# Reading an antibody interface on Veg protein

The surface this antibody Fv covers on Veg protein, from Eubacteriales, spans a helix, neighbouring strands and loops, mixing charged and nonpolar side chains. All structures and binding effects here are computed, not measured, and may be mistaken.

Target: MEKVKTIASIKNDIQRHVGEKVTLKANGGRKKILVNDGIIDSVYPSIFVIRLKNDTQRTVTYSYSDVLTKTVQLVFPARI

Starting binder: VH: QVQLVESGPGRVKPSQTLSLTCTVSGDSGSIDDYLWNWIRQPAGKELEWIGRIYDGEFTRYNPSLKSRVTISVDRSKNEFSLTLNSVTAADTAVYFCGRQVRPPRLAYWGQGTLVTVSS VL: AIQMTQSPSTLSASVGDRVTITCRASQDVSTLLAWYQQKPGKAPKLLIYDASSLESGVPTRFSGSGSGTEFTLTISSLQPDDFASYYCQQSNGGGTFGRGTKVEIK

Backbone model:
């Protein structure tokens, strides 16, 4: 059964994954999809921060609205 | 149940490198599925988080120690390690290792090992 | 870096007292906060995670509350086993501990 996504549910999902590996898929412009691996570093009321795999000093920031609108898509590891 | 045991030298001379190993036993889970932490506590003082590693490569270090610290994993031995360079007397502390499924829940701690930095 | 201000640093109390310990974060840590108990010569023991979730095996007299920047650990009726030091830890970017609160016999 599919649930309707809300900002609150997206924030709760992301918060439960702080410190976990994530794959992000984001629009790279000119209809390209950029795929990056990282870790959810921190969460804030309206935004969250991902620390990228290939440069641990590099972070990217998205809003929960960006996830809701699928401007960025997050894929978490399968849970056992 | 998982058991964590710190091991390494009890004494390290100033300016040398402190190296500790945490051996993980008693659990069939993959070392890559957890966040592995190092924490220290000088005698009579507060706990200090040193850093953590996830998936063998995602490291996060305390900024005050970052220039001197390395945390790594040996998957074949089911161990993770701490290397702290250029030690001084201020690095004398009990060092703990810890296992965490996700923050903030650091539920499993080793017993701790005392490292003394002295001539 | 996120700083954690824990108060009081020392607290004198009697068995049966209600004890309250607070932590304030220098920036929003959501509910990514844990409380630990530590007795001399021992590793810390996790009491509370996610600000208010009780760890399995911890007595129900322990409770936690708060979110964002202000957090409280409460012991509803202090027992002899509760004389120890208590630490908070944030995990919203790193893992900073508070300086601790020592709970002593009055």
């Amino acid at each position: 059964m599919e649930k309707v996504k809300t900002i609150a549910s997206i924030k709760n999902d992301i918060q439960r994954h702080v410190g976990e590996k994530v794959t992000l898929k984001a629009n790279g412009g000119r209809k390209k999809i950029l795929v990056n691996d990282g870790i959810i570093d921190s969460v804030y009321p309206s935004i969250f921060v991902i620390r990228l795999k290939n440069d641990t000093q590099r972070t990217v920031t998205y809003s929960y609205s960006d996830v809701l609108t699928k401007t960025v898509q997050l894929v978490f590891p399968a849970r056992i | 149940q998982v058991q964590l045991v710190e091991s390494g030298p009890g004494r390290v001379k100033p300016s040398q490198t402190l190296s500790l190993t945490c051996t993980v036993s008693g659990d069939s889970g993959s070392i890559d599925d957890y966040l592995w932490n190092w924490i220290r506590q000088p005698a009579g003082k507060e706990l200090e988080w040193i850093g953590r590693i996830y998936d063998g490569e995602f490291t996060r270090y305390n900024p005050s120690l970052k220039s001197r610290v390395t945390i790594s994993v040996d998957r074949s031995k089911n161990e993770f390690s701490l290397t702290l360079n250029s030690v001084t007397a201020a690095d004398t502390a009990v060092y703990f290792c810890g296992r965490q499924v996700r923050p903030p829940r650091l539920a499993y701690w080793g017993q701790g090992t005392l490292v003394t930095v002295s001539s | 870096a996120i700083q954690m201000t824990q108060s009081p640093s020392t607290l004198s109390a009697s068995v049966g007292d209600r004890v309250t310990i607070t932590c304030r974060a220098s920036q929003d840590v959501s509910t990514l906060l844990a409380w630990y108990q530590q007795k001399p010569g021992k590793a810390p023991k996790l009491l509370i995670y996610d600000a208010s979730s009780l760890e399995s095996g911890v007595p129900t007299r322990f409770s936690g509350s708060g979110s964002g920047t202000e957090f409280t650990l409460t012991i509803s009726s202090l027992q002899p086993d509760d004389f120890a030091s208590y630490y908070c830890q944030q995990s919203n970017g790193g893992g900073t501990f508070g300086r601790g609160t020592k709970v002593e016999i009055k």

Numbering is sequential along each chain. Binder residues are labelled VH or VL; unlabelled residues are the target's. Each mutant is compared with the current lead, initially the starting binder.

## VH: serine in place of Leu35, tyrosine in place of Phe58, phenylalanine in place of Pro103; VL: histidine in place of Asn92

True or false: these changes strengthen predicted binding.

Result: False; it weakens. Originally VH Leu35 and VH Pro103 flank Gly19, VH Phe58 covers Ile39, and VL Asn92 hydrogen-bonds to Val43's backbone. The mutant has no reliable pose, leaving the cause open.

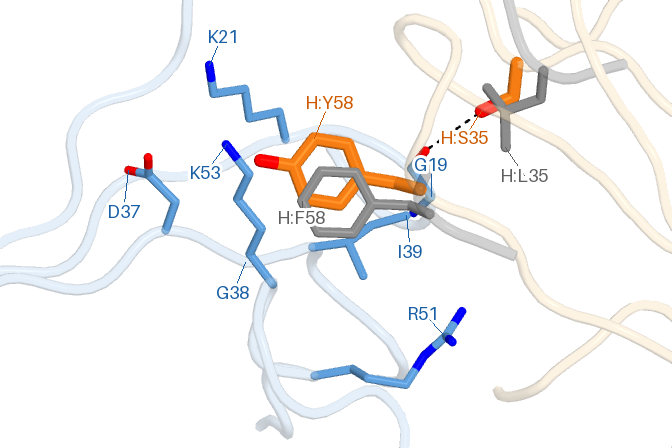
VH Tyr58 and VH Ser35 near Gly19 and Ile39, with old side chains gray, new ones orange and target residues blue. In every panel, a dashed line is a polar contact in that particular model; the text follows the consensus of the predictions, so the two can differ.

## VH: phenylalanine in place of Leu35, leucine in place of Tyr54, tryptophan in place of Phe58; VL: glycine in place of Ser30

Is this bad news for binding?

Result: No, the prediction is neutral. VH Phe35 reaches Glu20 and VH Trp58 keeps the old ring's contacts, while VH Leu54 loosens and VL Gly30 loses a hydrogen bond to Gln15. Gains and losses may cancel.

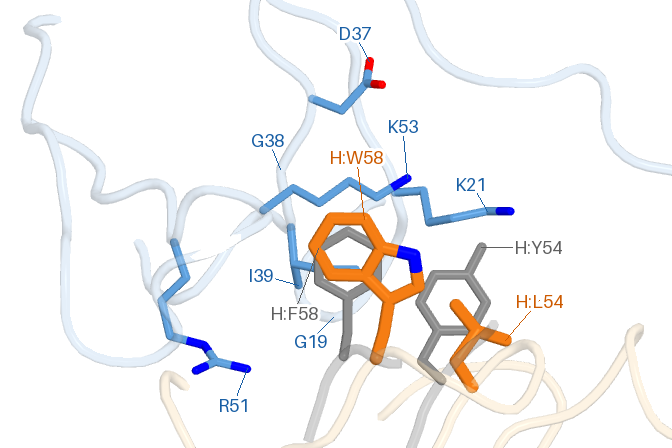
VH Trp58 and VH Leu54 near Lys21 and Ile39.

## VH: arginine in place of both Asp55 and Glu57

Does predicted affinity go up or down?

Result: Sharply down, with no dependable pose. These CDR-H2 acids form salt bridges with Lys21 and Lys53, so arginines probably turn attraction into repulsion.

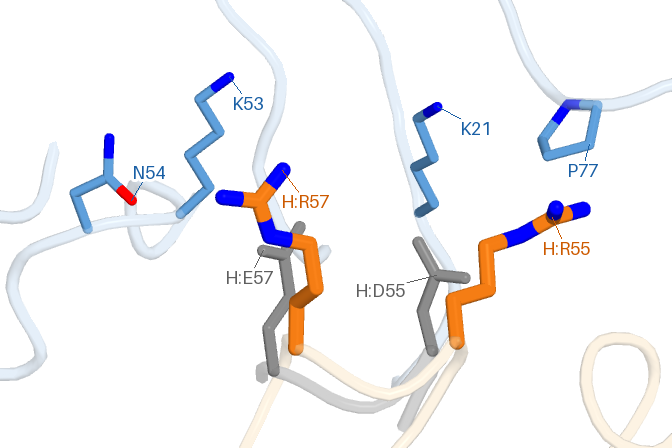
VH Arg55 and VH Arg57 near Lys21 and Lys53.

## VH: glutamate in place of Asp55

True or false: this change strengthens predicted binding.

Result: False; it is essentially unchanged. The longer acid still pairs with Lys21, suggesting that charge matters more than length.

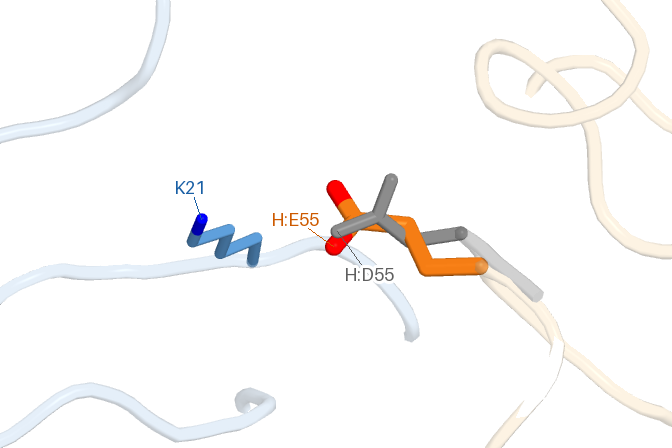
VH Glu55 beside Lys21.

## VH: tyrosine in place of Pro103; VL: arginine in place of Asn92

Is this pair bad news?

Result: Yes, predicted binding suffers badly, and placement is uncertain. Larger side chains may crowd the spots against Val18 and Gly19, or Ser42 and Val43.

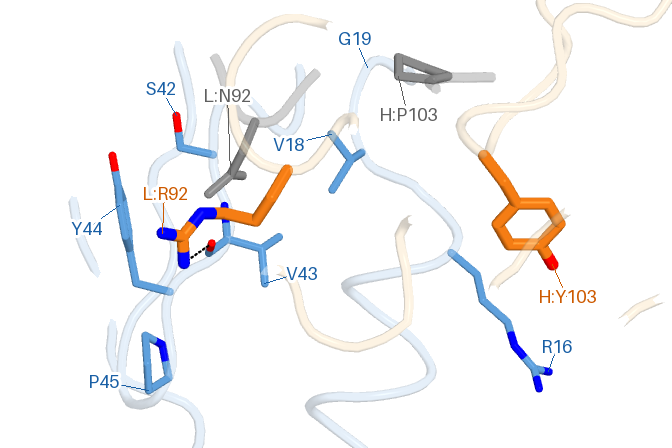
VL Arg92 and VH Tyr103 near Val43 and Val18.

## VH: leucine in place of Tyr54; VL: leucine in place of Asp28

Which way does predicted affinity move?

Result: Up; this becomes the current lead. VH Leu54 loses Gly19 but still rests against Glu20, Lys21 and Ile39. In CDR-L1, leucine may suit nonpolar Pro45 better than aspartate does, though neither change is isolated.

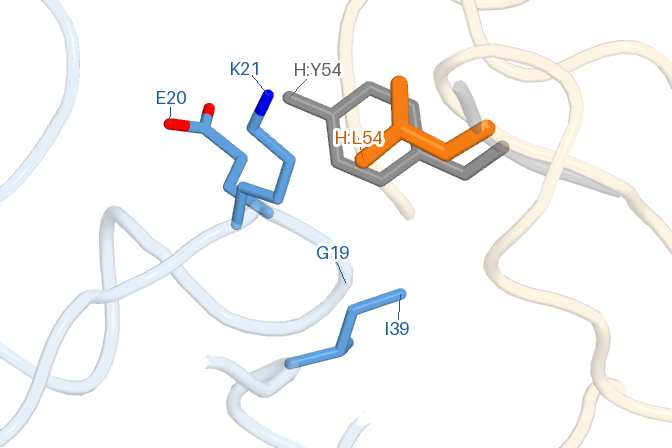
VH Leu54 among Gly19, Glu20, Lys21 and Ile39.

## VH: tyrosine in place of Asp55, glutamine in place of Arg102; VL: serine in place of Leu32, asparagine in place of Gly93

True or false: this set strengthens predicted binding.

Result: False; it is far weaker, with no trustworthy pose. The set removes the acid facing Lys21, an arginine grazing Glu20, a leucine against Val18 and a glycine bonded backbone-to-backbone with Asp41. Any could matter.

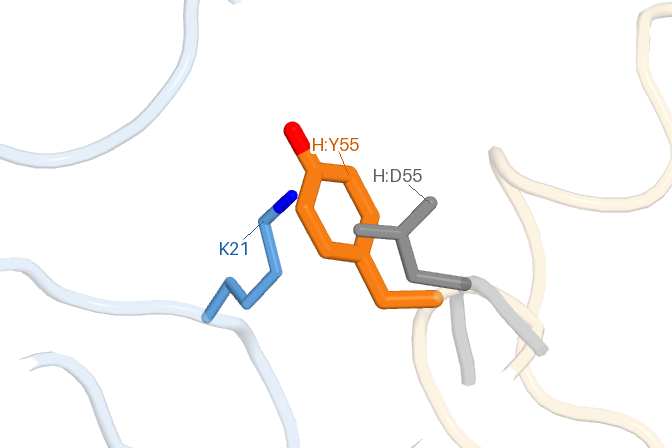
VH Tyr55 near Lys21, overlaid on the earlier pose.

## VH: tryptophan in place of Asp55, tyrosine in place of Phe58

Do these changes spell trouble?

Result: Yes, predicted binding drops steeply and the pose is unresolved. Tryptophan cannot form a salt bridge with Lys21, and tyrosine brings a hydroxyl near Ile39; their effects are inseparable here.

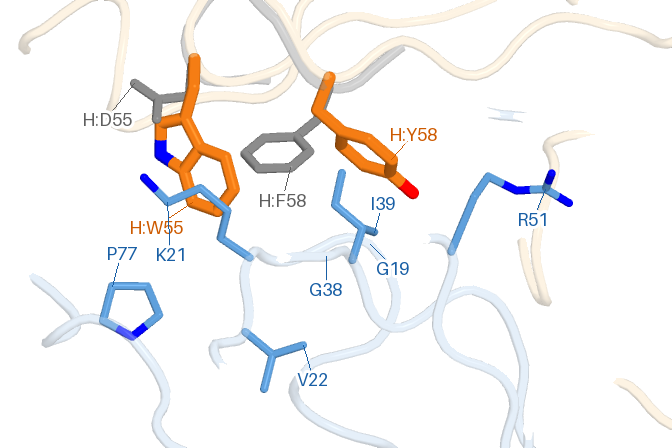
VH Tyr58 and VH Trp55 near Lys21 and Ile39, overlaid on the earlier pose.

## VH: lysine in place of Arg60, asparagine in place of Arg102; VL: tryptophan in place of both Ser30 and Asn92

Is affinity expected to rise or fall?

Result: It falls a long way, with no credible pose. The tryptophans displace small hydrogen-bonding partners of Gln15 and Val43, and lysine may not reproduce the salt bridge from VH Arg60 to Asp41.

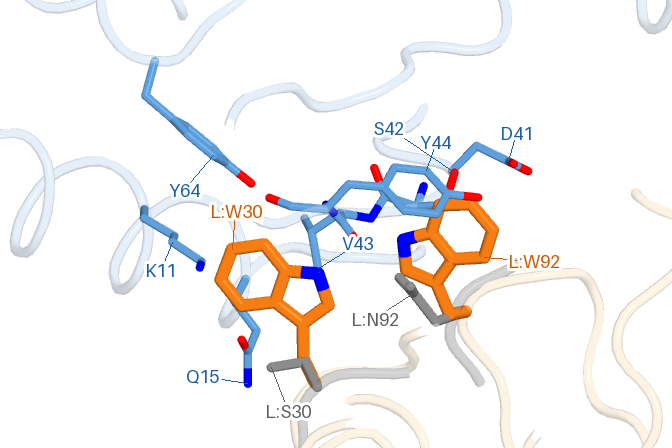
VL Trp92 and VL Trp30 near Val43 and Gln15, overlaid on the earlier pose.

## VH: asparagine in place of Leu35

True or false: this change strengthens predicted binding.

Result: True, making it the current lead. In CDR-H1, leucine only brushes Gly19, whereas asparagine hydrogen-bonds to its backbone. Glycine leaves its backbone accessible, which plausibly rewards an amide. VH Arg102 also gains a bond to Arg16's backbone and contact with Glu20.

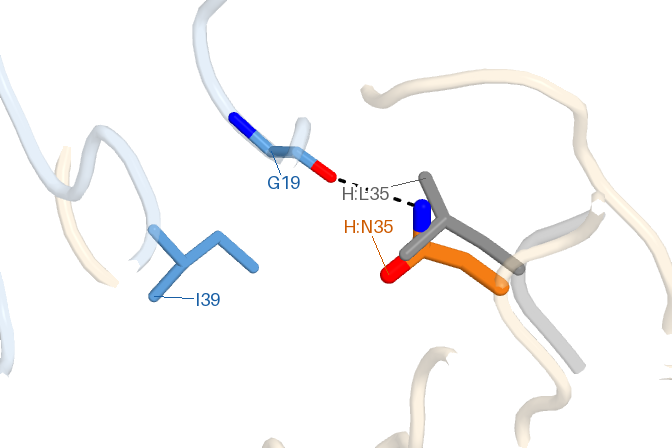
VH Asn35 near Gly19 and Ile39.

## VH: proline in place of Thr59

Is this bad news for binding?

Result: No, predicted binding holds level. Proline touches Thr56 where threonine has no lasting contact, but VH Tyr34 loses Ile80 and VH Phe58 loses Asp37. The current lead stays.

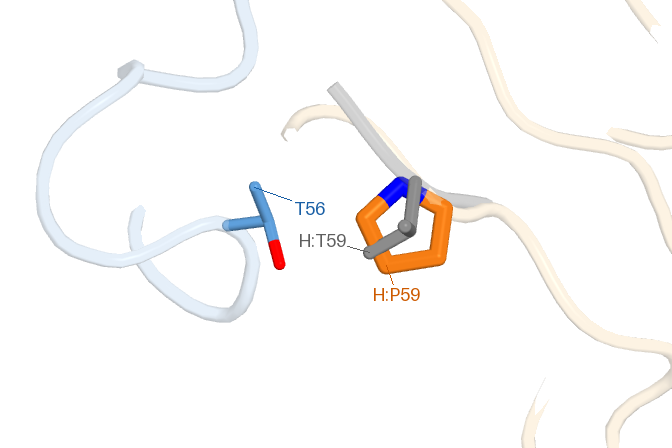
VH Pro59 beside Thr56.

## VH: leucine in place of both Asn35 and Pro103; VL: valine in place of Leu28, leucine in place of Thr31

Does predicted affinity go up or down?

Result: Down. Hydrogen bonds to Gly19 and Gln15 disappear, and the shorter VL Val28 hardly reaches Pro45. New contact between VH Leu103 and Val18 apparently cannot compensate.

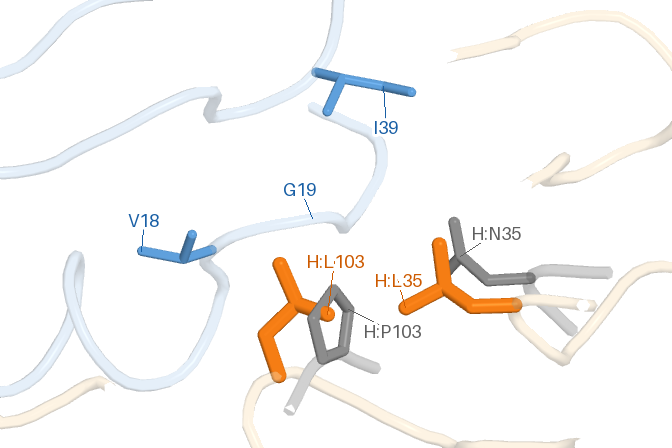
VH Leu103 and VH Leu35 near Val18 and Gly19.

## VL: leucine in place of Ser30

True or false: this change strengthens predicted binding.

Result: False; it weakens. Leucine lies against Gln15 and Val43 without serine's hydrogen bond, and VH Arg102 loses its bond to Arg16. Since glycine is tolerated in an earlier combination, bulk may matter alongside polarity.

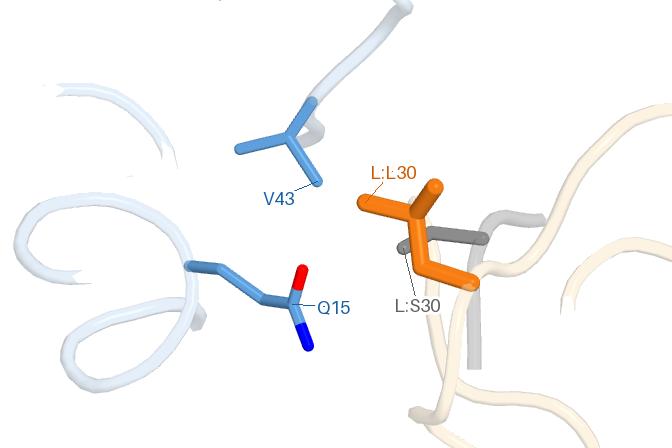
VL Leu30 near Gln15 and Val43.

## VH: tyrosine in place of Leu54; VL: threonine in place of Ser53

Is this pair bad news?

Result: Yes, predicted binding suffers. Tyrosine meets the same residues as leucine, and VL position 53 stays off the target. VH Phe58 loses Asp37, but the contacts explain little.

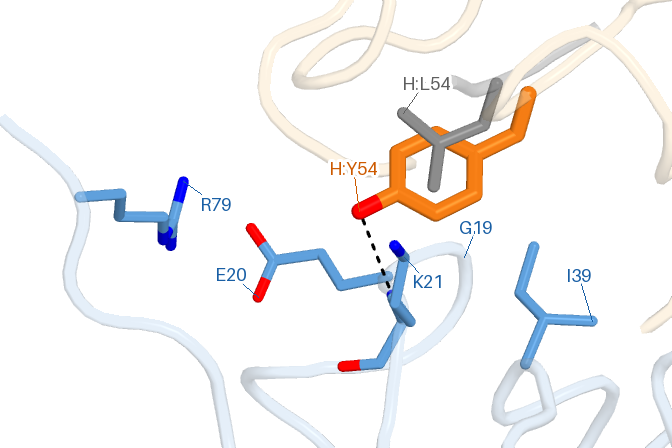
VH Tyr54 near Glu20, Lys21 and Ile39.

## VH: asparagine in place of both Asp33 and Arg102, lysine in place of Arg60; VL: tryptophan in place of Asn92

Which way does predicted affinity move?

Result: Far down. The binder shifts, losing the salt bridge to Asp41 and hydrogen bonds to the Arg16 and Val43 backbones. New bonds, including VH Asn33 to Lys21, seem poor substitutes.

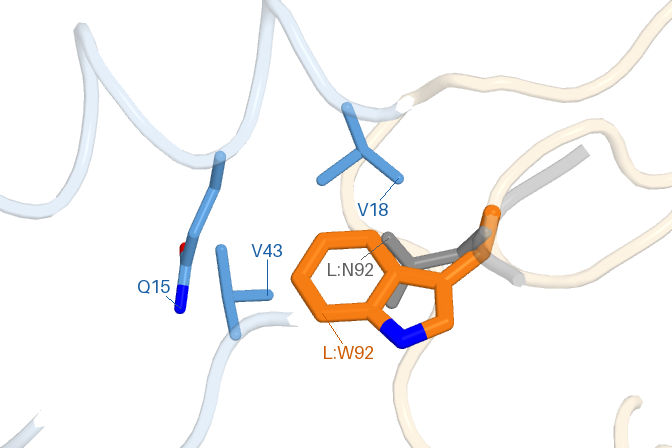
VL Trp92 near Gln15 and Val43, with the old binder overlaid on the new pose.

## VH: tyrosine in place of Leu54, proline in place of Thr59; VL: aspartate in place of Ser52, glutamine in place of Glu55

True or false: this set strengthens predicted binding.

Result: True; it becomes the current lead. Tyrosine keeps leucine's contacts, and the other changes make no steady ones. VH Arg102 gains packing against Arg16, and VL Leu32 against Gln15, while VH Asp55 releases Lys21. The benefit may be indirect, and no single change earns credit.

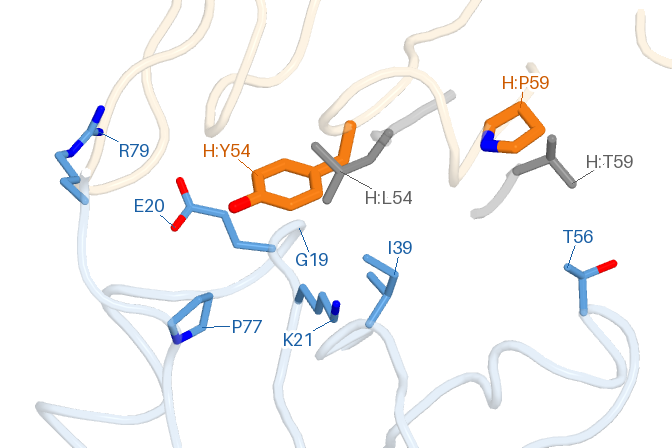
VH Tyr54 and VH Pro59 near Lys21, Ile39 and Thr56.

## VH: tyrosine in place of Phe58, histidine in place of Arg60, aspartate in place of Arg102; VL: tryptophan in place of Gln27

Do these changes spell trouble?

Result: Yes, predicted binding suffers greatly. VH His60 forfeits the Asp41 salt bridge. VH Asp102 pairs with Arg16 and Arg79 but faces like-charged Glu20, the arginine's partner. These losses probably outweigh VL Trp27 reaching Tyr44; VH Tyr58 keeps its contacts.

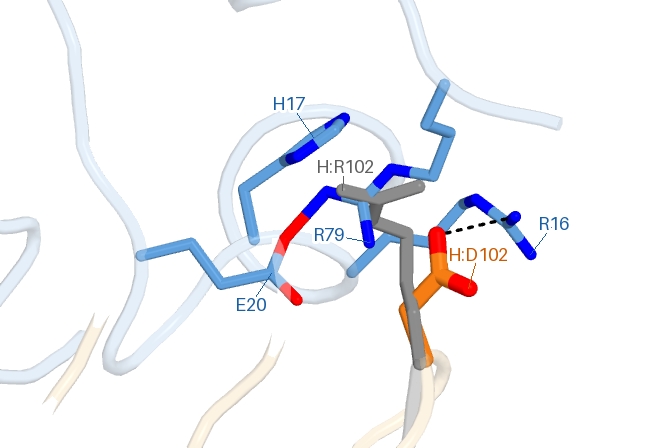
VH Asp102 among Arg16, His17, Glu20 and Arg79.

## VH: glycine in place of Asp32; VL: leucine in place of Asn92

Is affinity expected to rise or fall?

Result: It falls steeply, and the pose shifts. Leucine touches Val43 but cannot hydrogen-bond to its backbone. That is the likelier cause, since VH position 32 stays clear of the target, although glycine could loosen its loop.

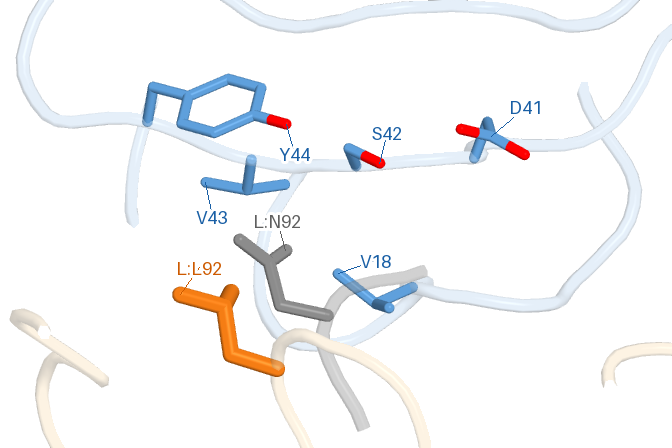
VL Leu92 near Ser42 and Val43.

## What this target wants

The best design carries VH Asn35 and VH Pro59 with VL Leu28, VL Asp52 and VL Gln55, and has VH Tyr54 restored. Its interface is confidently modelled and its predicted binding far exceeds the starting binder's.

Final binder: VH: QVQLVESGPGRVKPSQTLSLTCTVSGDSGSIDDYNWNWIRQPAGKELEWIGRIYDGEFPRYNPSLKSRVTISVDRSKNEFSLTLNSVTAADTAVYFCGRQVRPPRLAYWGQGTLVTVSS VL: AIQMTQSPSTLSASVGDRVTITCRASQLVSTLLAWYQQKPGKAPKLLIYDADSLQSGVPTRFSGSGSGTEFTLTISSLQPDDFASYYCQQSNGGGTFGRGTKVEIK

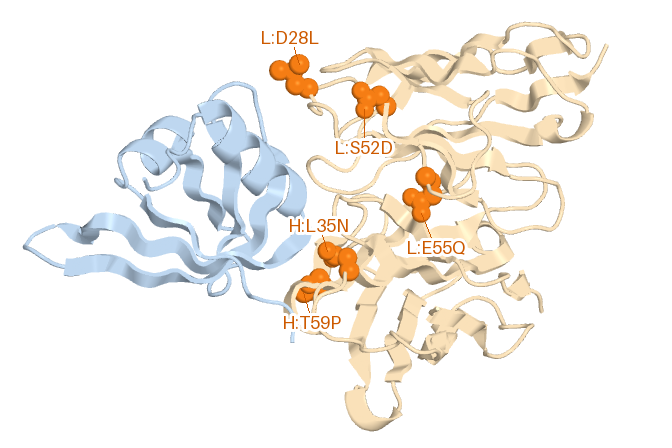
The final complex, target pale blue and binder pale orange, with side chains that differ from the start as orange spheres.

The predictions favor compact polar partners for the target's backbone: VH Asn35 at Gly19, the only change that helps on its own, VL Asn92 at Val43 and VL Gly93 at Asp41. Small hydroxyl side chains at VL 30 and 31 suit Gln15.

They also favor matched charges, with VH Arg60 at Asp41, VH Arg102 at Glu20 and VH Glu57 at Lys53. Either acid serves at VH 55, though its salt bridge is absent from the final model. Packing comes from tyrosine or leucine at VH 54 and phenylalanine at VH 58 over Lys21 and Ile39, VL Leu28 at Pro45 and VL Leu32 at Val18.

They disfavor positive charges facing the lysines, bulk at VL 30 or VH 103, and replacing VL Asn92 or either interface arginine, although most of that evidence comes from combined changes.